Reading nanobody mutations against a DUF3820 family protein

A methionine in the N-terminal loop marks this site on a bacterial DUF3820 family protein. Glutamates flank it, and several helical leucines add hydrophobic surface for a nanobody to cover. Every structure and binding effect here is computed, not measured.

Target sequence: MPEMEKEQLLEIANTVMPFGKYQGRRLIDLPEEYLLWFARKDQFPAGKLGELMQITLLIKTEGLTQLVQPLKRPL

Starting nanobody: QLQLVESGGGLVQAGGSLRLSCTASGSSYNMGWFRQGPGKEREFVAYILGRRESTYYADSVKGRFTISRDNAKNTLYLQMNSLKSEDTAVYYCAALVRGNLARHVWGKGTRVTVSS

Modelled complex:
Amino acid sequence: MPEMEKEQLLEIANTVMPFGKYQGRRLIDLPEEYLLWFARKDQFPAGKLGELMQITLLIKTEGLTQLVQPLKRPL
Amino acid sequence: QLQLVESGGGLVQAGGSLRLSCTASGSSYNMGWFRQGPGKEREFVAYILGRRESTYYADSVKGRFTISRDNAKNTLYLQMNSLKSEDTAVYYCAALVRGNLARHVWGKGTRVTVSS
Repeated sequence: MPEMEKEQLLEIANTVMPFGKYQGRRLIDLPEEYLLWFARKDQFPAGKLGELMQITLLIKTEGLTQLVQPLKRPL
Repeated sequence: QLQLVESGGGLVQAGGSLRLSCTASGSSYNMGWFRQGPGKEREFVAYILGRRESTYYADSVKGRFTISRDNAKNTLYLQMNSLKSEDTAVYYCAALVRGNLARHVWGKGTRVTVSS
């Protein structure tokens, strides 16, 4: 699990989900239950997207969403 | 296992100041303060993020509270100024640790009571 840094928070605020039920939503705006589904199935995407989704789940479950909201930019 | 011990809580008059300390048994780049007031859920207060030590604050404490860290002592601080009765709470230190799933480790808390 990579260390949480501001650069990853910026990516989580401004990267959109590229596929699936919530395609086009910012990663931070994905429902917690949707992210939990990937965690329970051990099916997070490989690579950077999966890393960012895991950190997103951490942020939501650990009460840190306030760190991300101000980092949103217009899509 | 990383252990966190808070200190510095106490009784203080509204408008006063208090400094909380949290000594950690090891290092973490991601540490912060949360609090739980009477009958309320635990809420975010302030956080230091990453090696660059970016700081974040809840809106209710911005301008009044300052988070800082002394890495040589593995100690996190919360300077609380212009205290209000609504700041009355148990204050918890938290540090993010690695594992199968990263999560916060929590201290036992230190009580802050702000009297009018």

At the start, binder L49 and L96 meet that methionine, target M4, while binder F44, Y47 and Y56 gather around target L67. Each mutant carries one binder mutation and is compared with the parent, the best design so far.

The mutant with L to K at position 49 is predicted to perform far worse than the parent. Binder L49 rests against target M4, E5, K6 and L9, whereas the lysine mutant has no reliable pose. A charge probably sits badly beside the methionine and leucine.

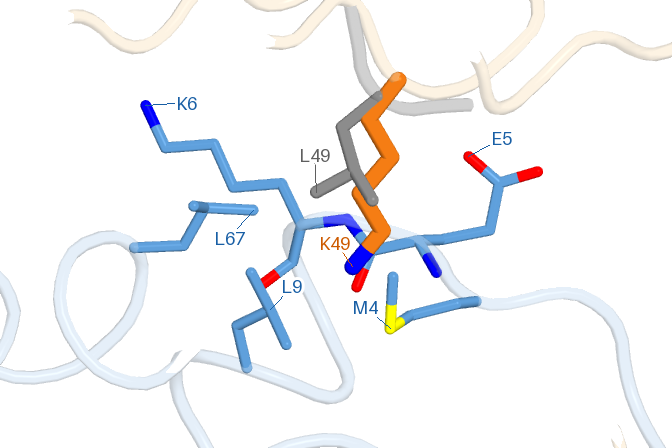
L to K at position 49 on the parent's pose, old side chain gray and new orange, with target M4, E5, K6 and L9 blue. These views use one predicted model apiece and draw its polar contacts as dashes; the text follows the consensus of the predictions, so the two can differ.

L to H at position 49 loosens the binder's modelled hold. The mutant cannot be placed with confidence. Histidine is flatter and more polar than leucine, and may fit the same patch poorly.

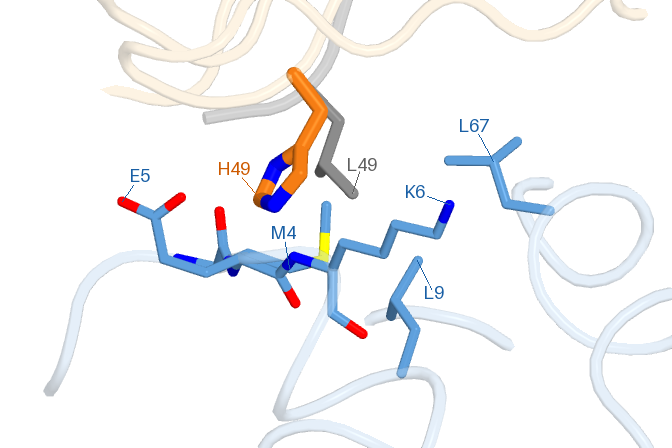
L to H at position 49, overlaid near target M4, E5, K6 and L9.

S to I at position 54 seems to diminish predicted affinity sharply. Binder S54 only grazes target K6, and the mutant's pose is uncertain. A branched side chain could crowd this edge, but so light a contact does not explain the loss.

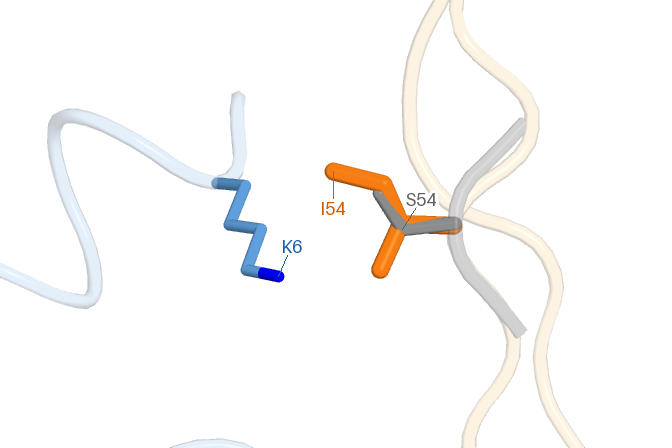
S to I at position 54, overlaid near target K6.

With L to D at position 49, the nanobody is expected to fare far worse than the parent. No dependable pose emerges. Aspartate would bring a negative charge near target E5 and offer little nonpolar surface to target M4 and L9.

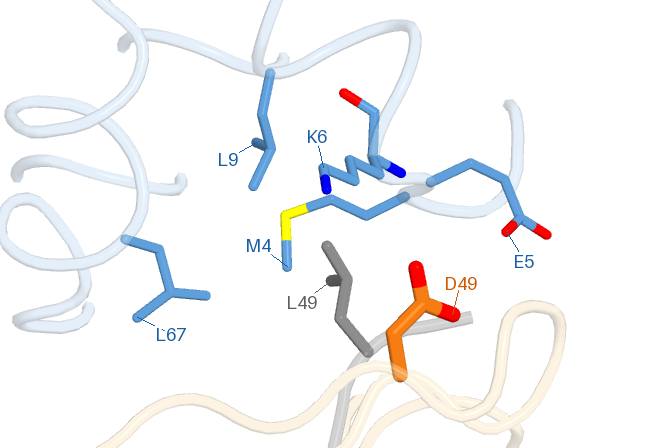
L to D at position 49, overlaid near target M4, E5, K6 and L9.

Y to V at position 56 leaves the computed grip looser. Binder Y56 leans on target L67, and valine may be too short to do so, although the mutant's placement is unresolved.

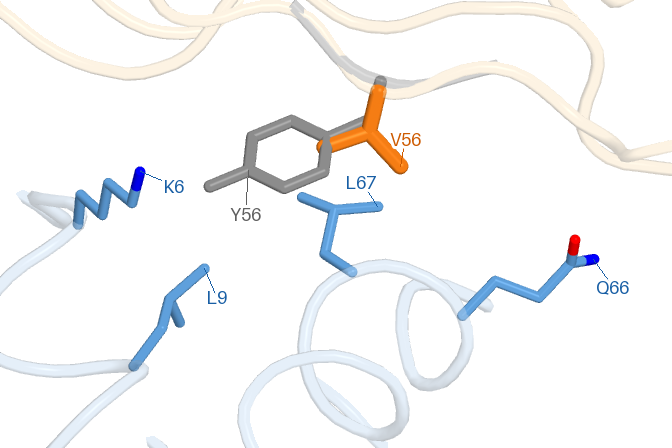
Y to V at position 56, overlaid near target K6, L9, Q66 and L67.

R to K at position 103 appears to lower predicted affinity greatly. Binder R103 merely brushes target L58 and E62, and the mutant has no trustworthy pose. The charge is preserved, so arginine's shape or hydrogen bonding may matter in ways the contacts do not reveal.

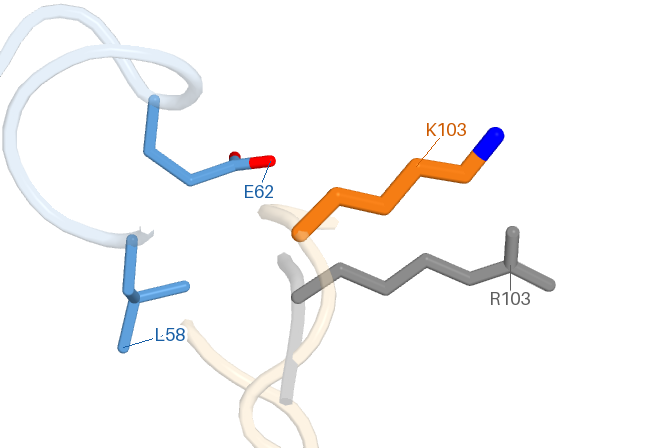
R to K at position 103, with target L58 and E62.

The mutant with Y to L at position 56 performs far worse than the parent in the prediction, and its position on the target is unclear. Leucine is hydrophobic, which suggests that the contact with target L67 calls for something more, perhaps tyrosine's broad ring.

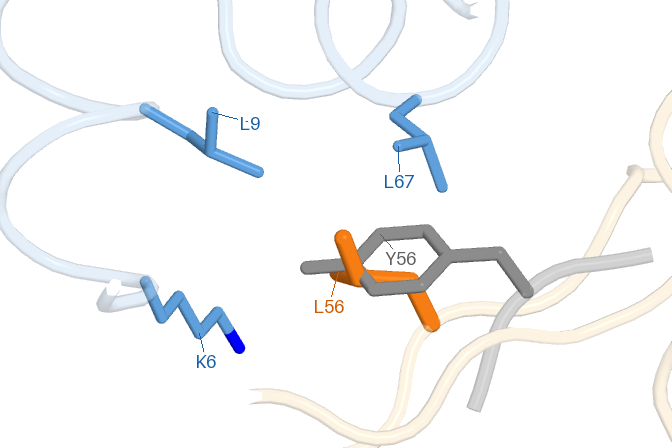
Y to L at position 56, with target K6, L9 and L67.

L to S at position 49 makes the modelled hold much looser, with no convincing pose. Serine is small and uncharged, so charge alone cannot explain the losses here. The likely common cause is the removal of leucine's fit against target M4 and L9.

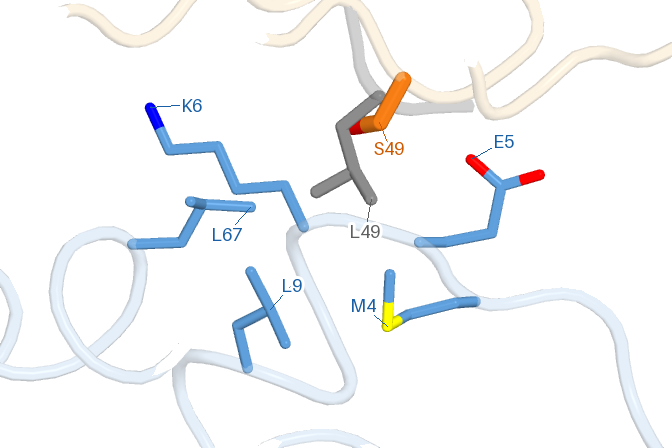
L to S at position 49, overlaid near target M4, E5, K6 and L9.

G to Q at position 50 seems to cut computed affinity steeply. Binder G50 just skims target M4 and E5, and the mutant finds no settled placement. There may be no room for a side chain, or the backbone may need glycine's flexibility.

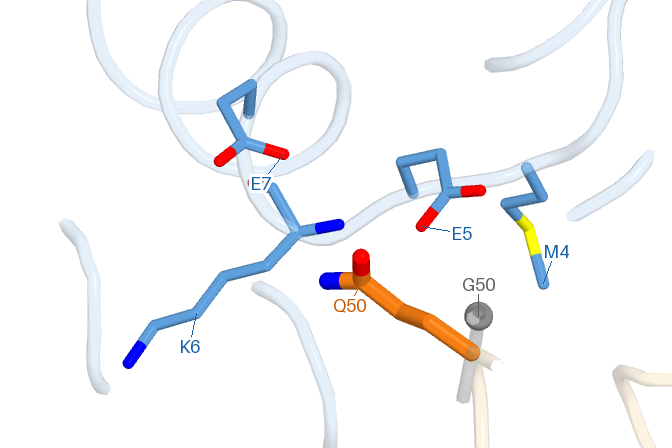
G to Q at position 50, overlaid near target M4, E5, K6 and E7.

The mutant with N to R at position 100 is predicted to perform far better than the parent. Neither side chain keeps a lasting contact with the target, so contacts do not explain the gain. Longer-range attraction to the site's glutamates is one possibility. This mutant replaces the starting design as the parent.

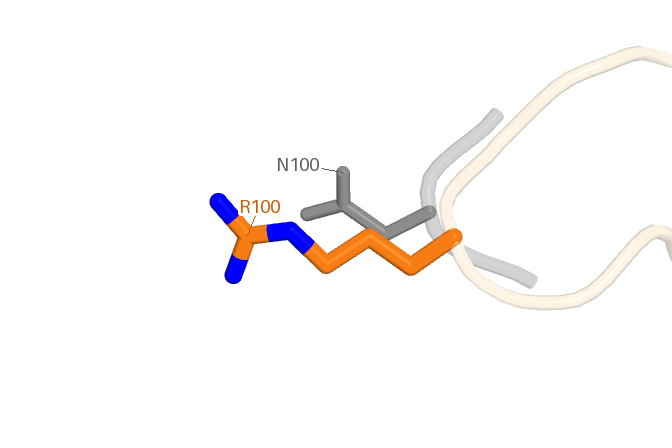
N to R at position 100, with no target residue close enough to draw.

A to L at position 102 leaves the predicted hold much tighter. Alanine reaches only target L58, while leucine also meets target E3 and I55, plausibly filling space against the helix. Elsewhere, binder Y29 gains target M1 and P2, and binder N30 forms a hydrogen bond to the backbone of target M4, though binder R98 loses target M1. The parent now carries both R100 and L102.

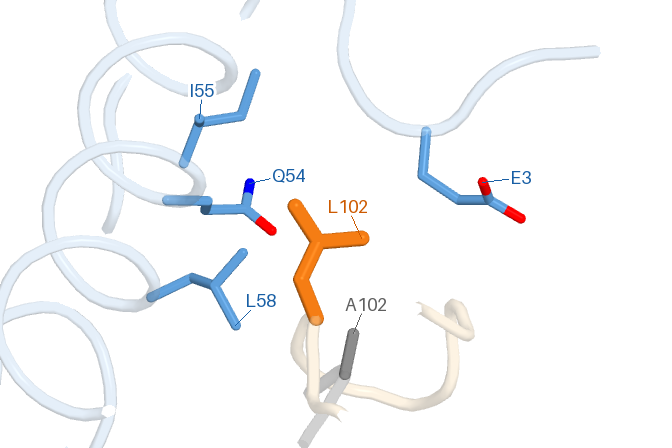
A to L at position 102, with target E3, Q54, I55 and L58.

Y to L at position 56, repeated on this parent, again appears to diminish modelled affinity greatly. The tyrosine's contact with target L67 gives way to an uncertain pose, so the gains elsewhere do not seem to make the ring dispensable.

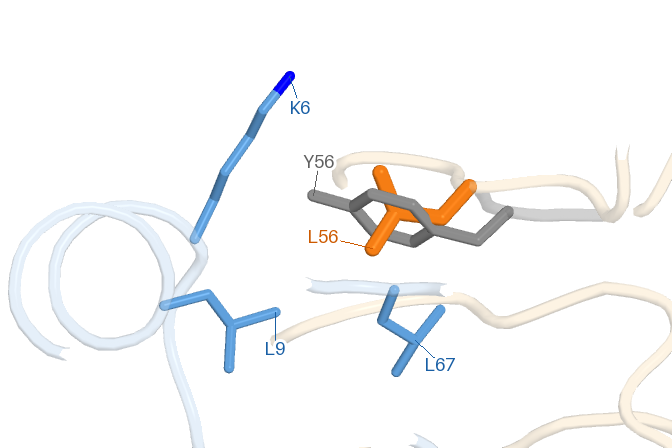
Y to L at position 56, with target K6, L9 and L67.

With L to P at position 102, the binder is computed to do worse than the parent. The pose shifts, and proline keeps target L58 but trades target E3 and I55 for M1. Binder Y29 loses target M1 and P2, and binder N30 loses its hydrogen bond to target E3. Proline's short, rigid ring may reshape the loop.

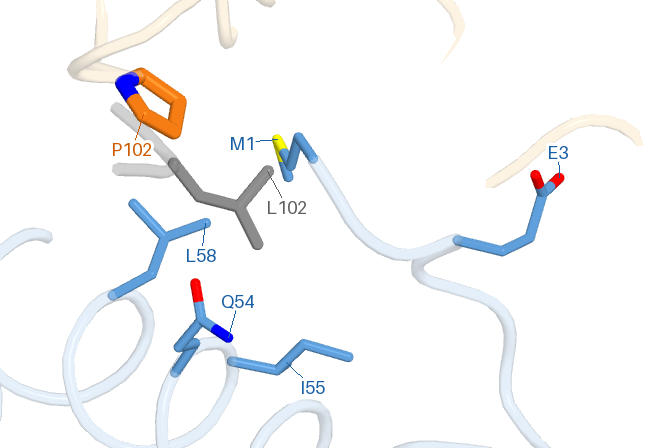
L to P at position 102, with target M1, E3, I55 and L58.

S to R at position 54 greatly slackens the predicted grip. The serine lies at the fringe of target K6, and the mutant cannot be reliably positioned. Charge repulsion is possible, but isoleucine also fares badly here, making bulk the simpler guess.

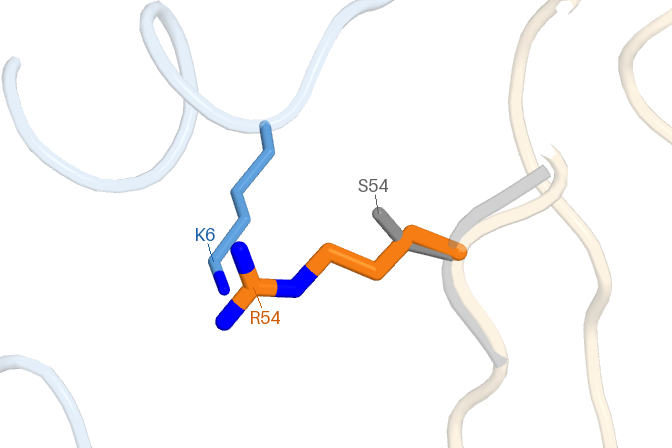
S to R at position 54, overlaid near target K6.

L to S at position 102 seems to reduce expected affinity sharply, leaving no clear pose. A small polar side chain presumably cannot replace leucine against target I55 and L58.

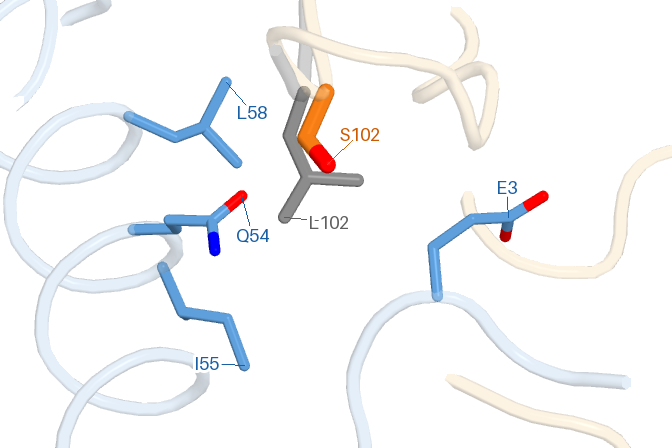
L to S at position 102, overlaid near target E3, Q54, I55 and L58.

The mutant with L to Y at position 102 is predicted to perform worse than the parent. On the target, tyrosine keeps I55 and L58, drops E3, and adds P2, Q54 and a hydrogen bond to E51. Other gains include a hydrogen bond from binder R98 to target Q54, but binder Y29 and R51 lose target P2, and binder N30 loses its bond to target E3. The new contacts apparently do not repay the disturbance along the target's loop.

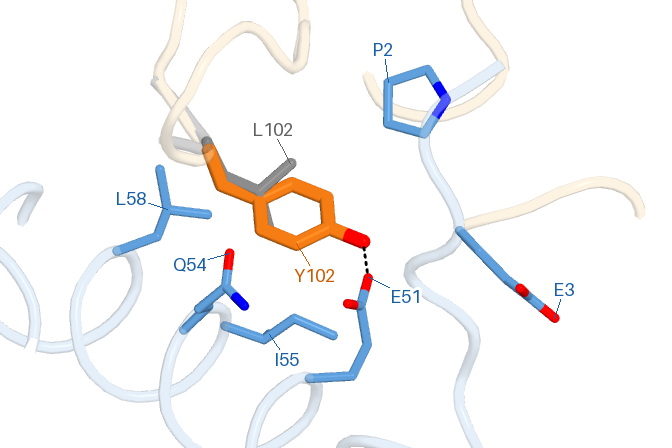
L to Y at position 102, with target P2, E3, E51, Q54, I55 and L58.

R to W at position 51 leaves the computed hold far looser. Both side chains touch target P2, but the backbone hydrogen bond to target E5 disappears. The bulky ring may displace the backbone, and losing a positive charge near glutamates could add to the cost.

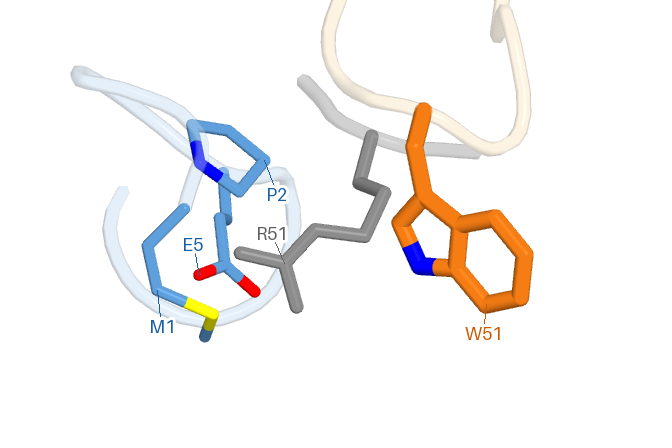
R to W at position 51, with target M1, P2 and E5.

R to D at position 100 appears to weaken predicted affinity severely. In this parent, arginine grazes target Q54, while aspartate makes no stable contact. Binder R51, L101 and L102 lose target P2, A39 and I55, respectively. Together with arginine's advantage over asparagine, this suggests a preference for positive charge.

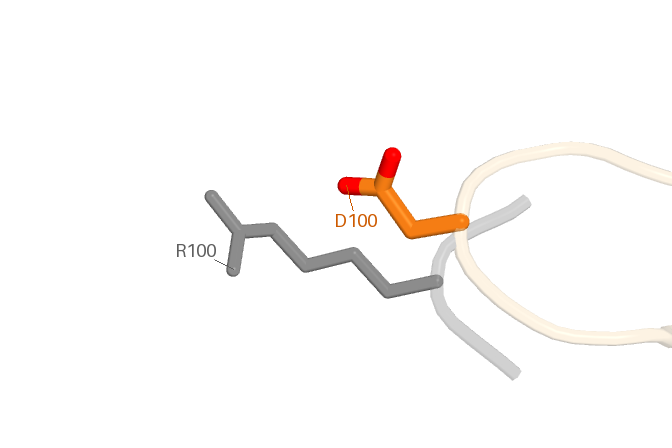
R to D at position 100, with no target residue close enough to draw.

The best design combines N to R at position 100 with A to L at position 102. It has a confidently modelled interface and is predicted to bind far better than the start.

Its sequence: QLQLVESGGGLVQAGGSLRLSCTASGSSYNMGWFRQGPGKEREFVAYILGRRESTYYADSVKGRFTISRDNAKNTLYLQMNSLKSEDTAVYYCAALVRGRLLRHVWGKGTRVTVSS

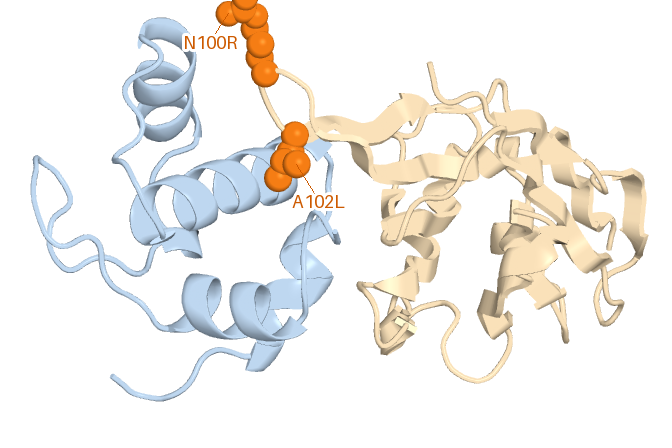
The final complex, target pale blue and binder pale orange, with side chains that differ from the start as orange spheres.

Against this target, the predictions favor well-fitted hydrophobic side chains. On the binder, that means leucine at 49 against target M4 and L9, leucine at 102 against target I55 and L58, and tyrosine at 56 against target L67. Binder F34, F44 and Y47 cover target L64, while binder N30 and H104 form hydrogen bonds to target E3 and E62, respectively, though these positions are untested.

The predictions also favor arginine at binder positions 51, 100 and 103, glycine at 50 and serine at 54. They disfavor polar or charged residues at 49, smaller aliphatic residues at 56, added bulk at 50 or 54, tryptophan at 51, aspartate at 100 and even lysine at 103. At 102, alanine, serine, proline and tyrosine all fall short of leucine.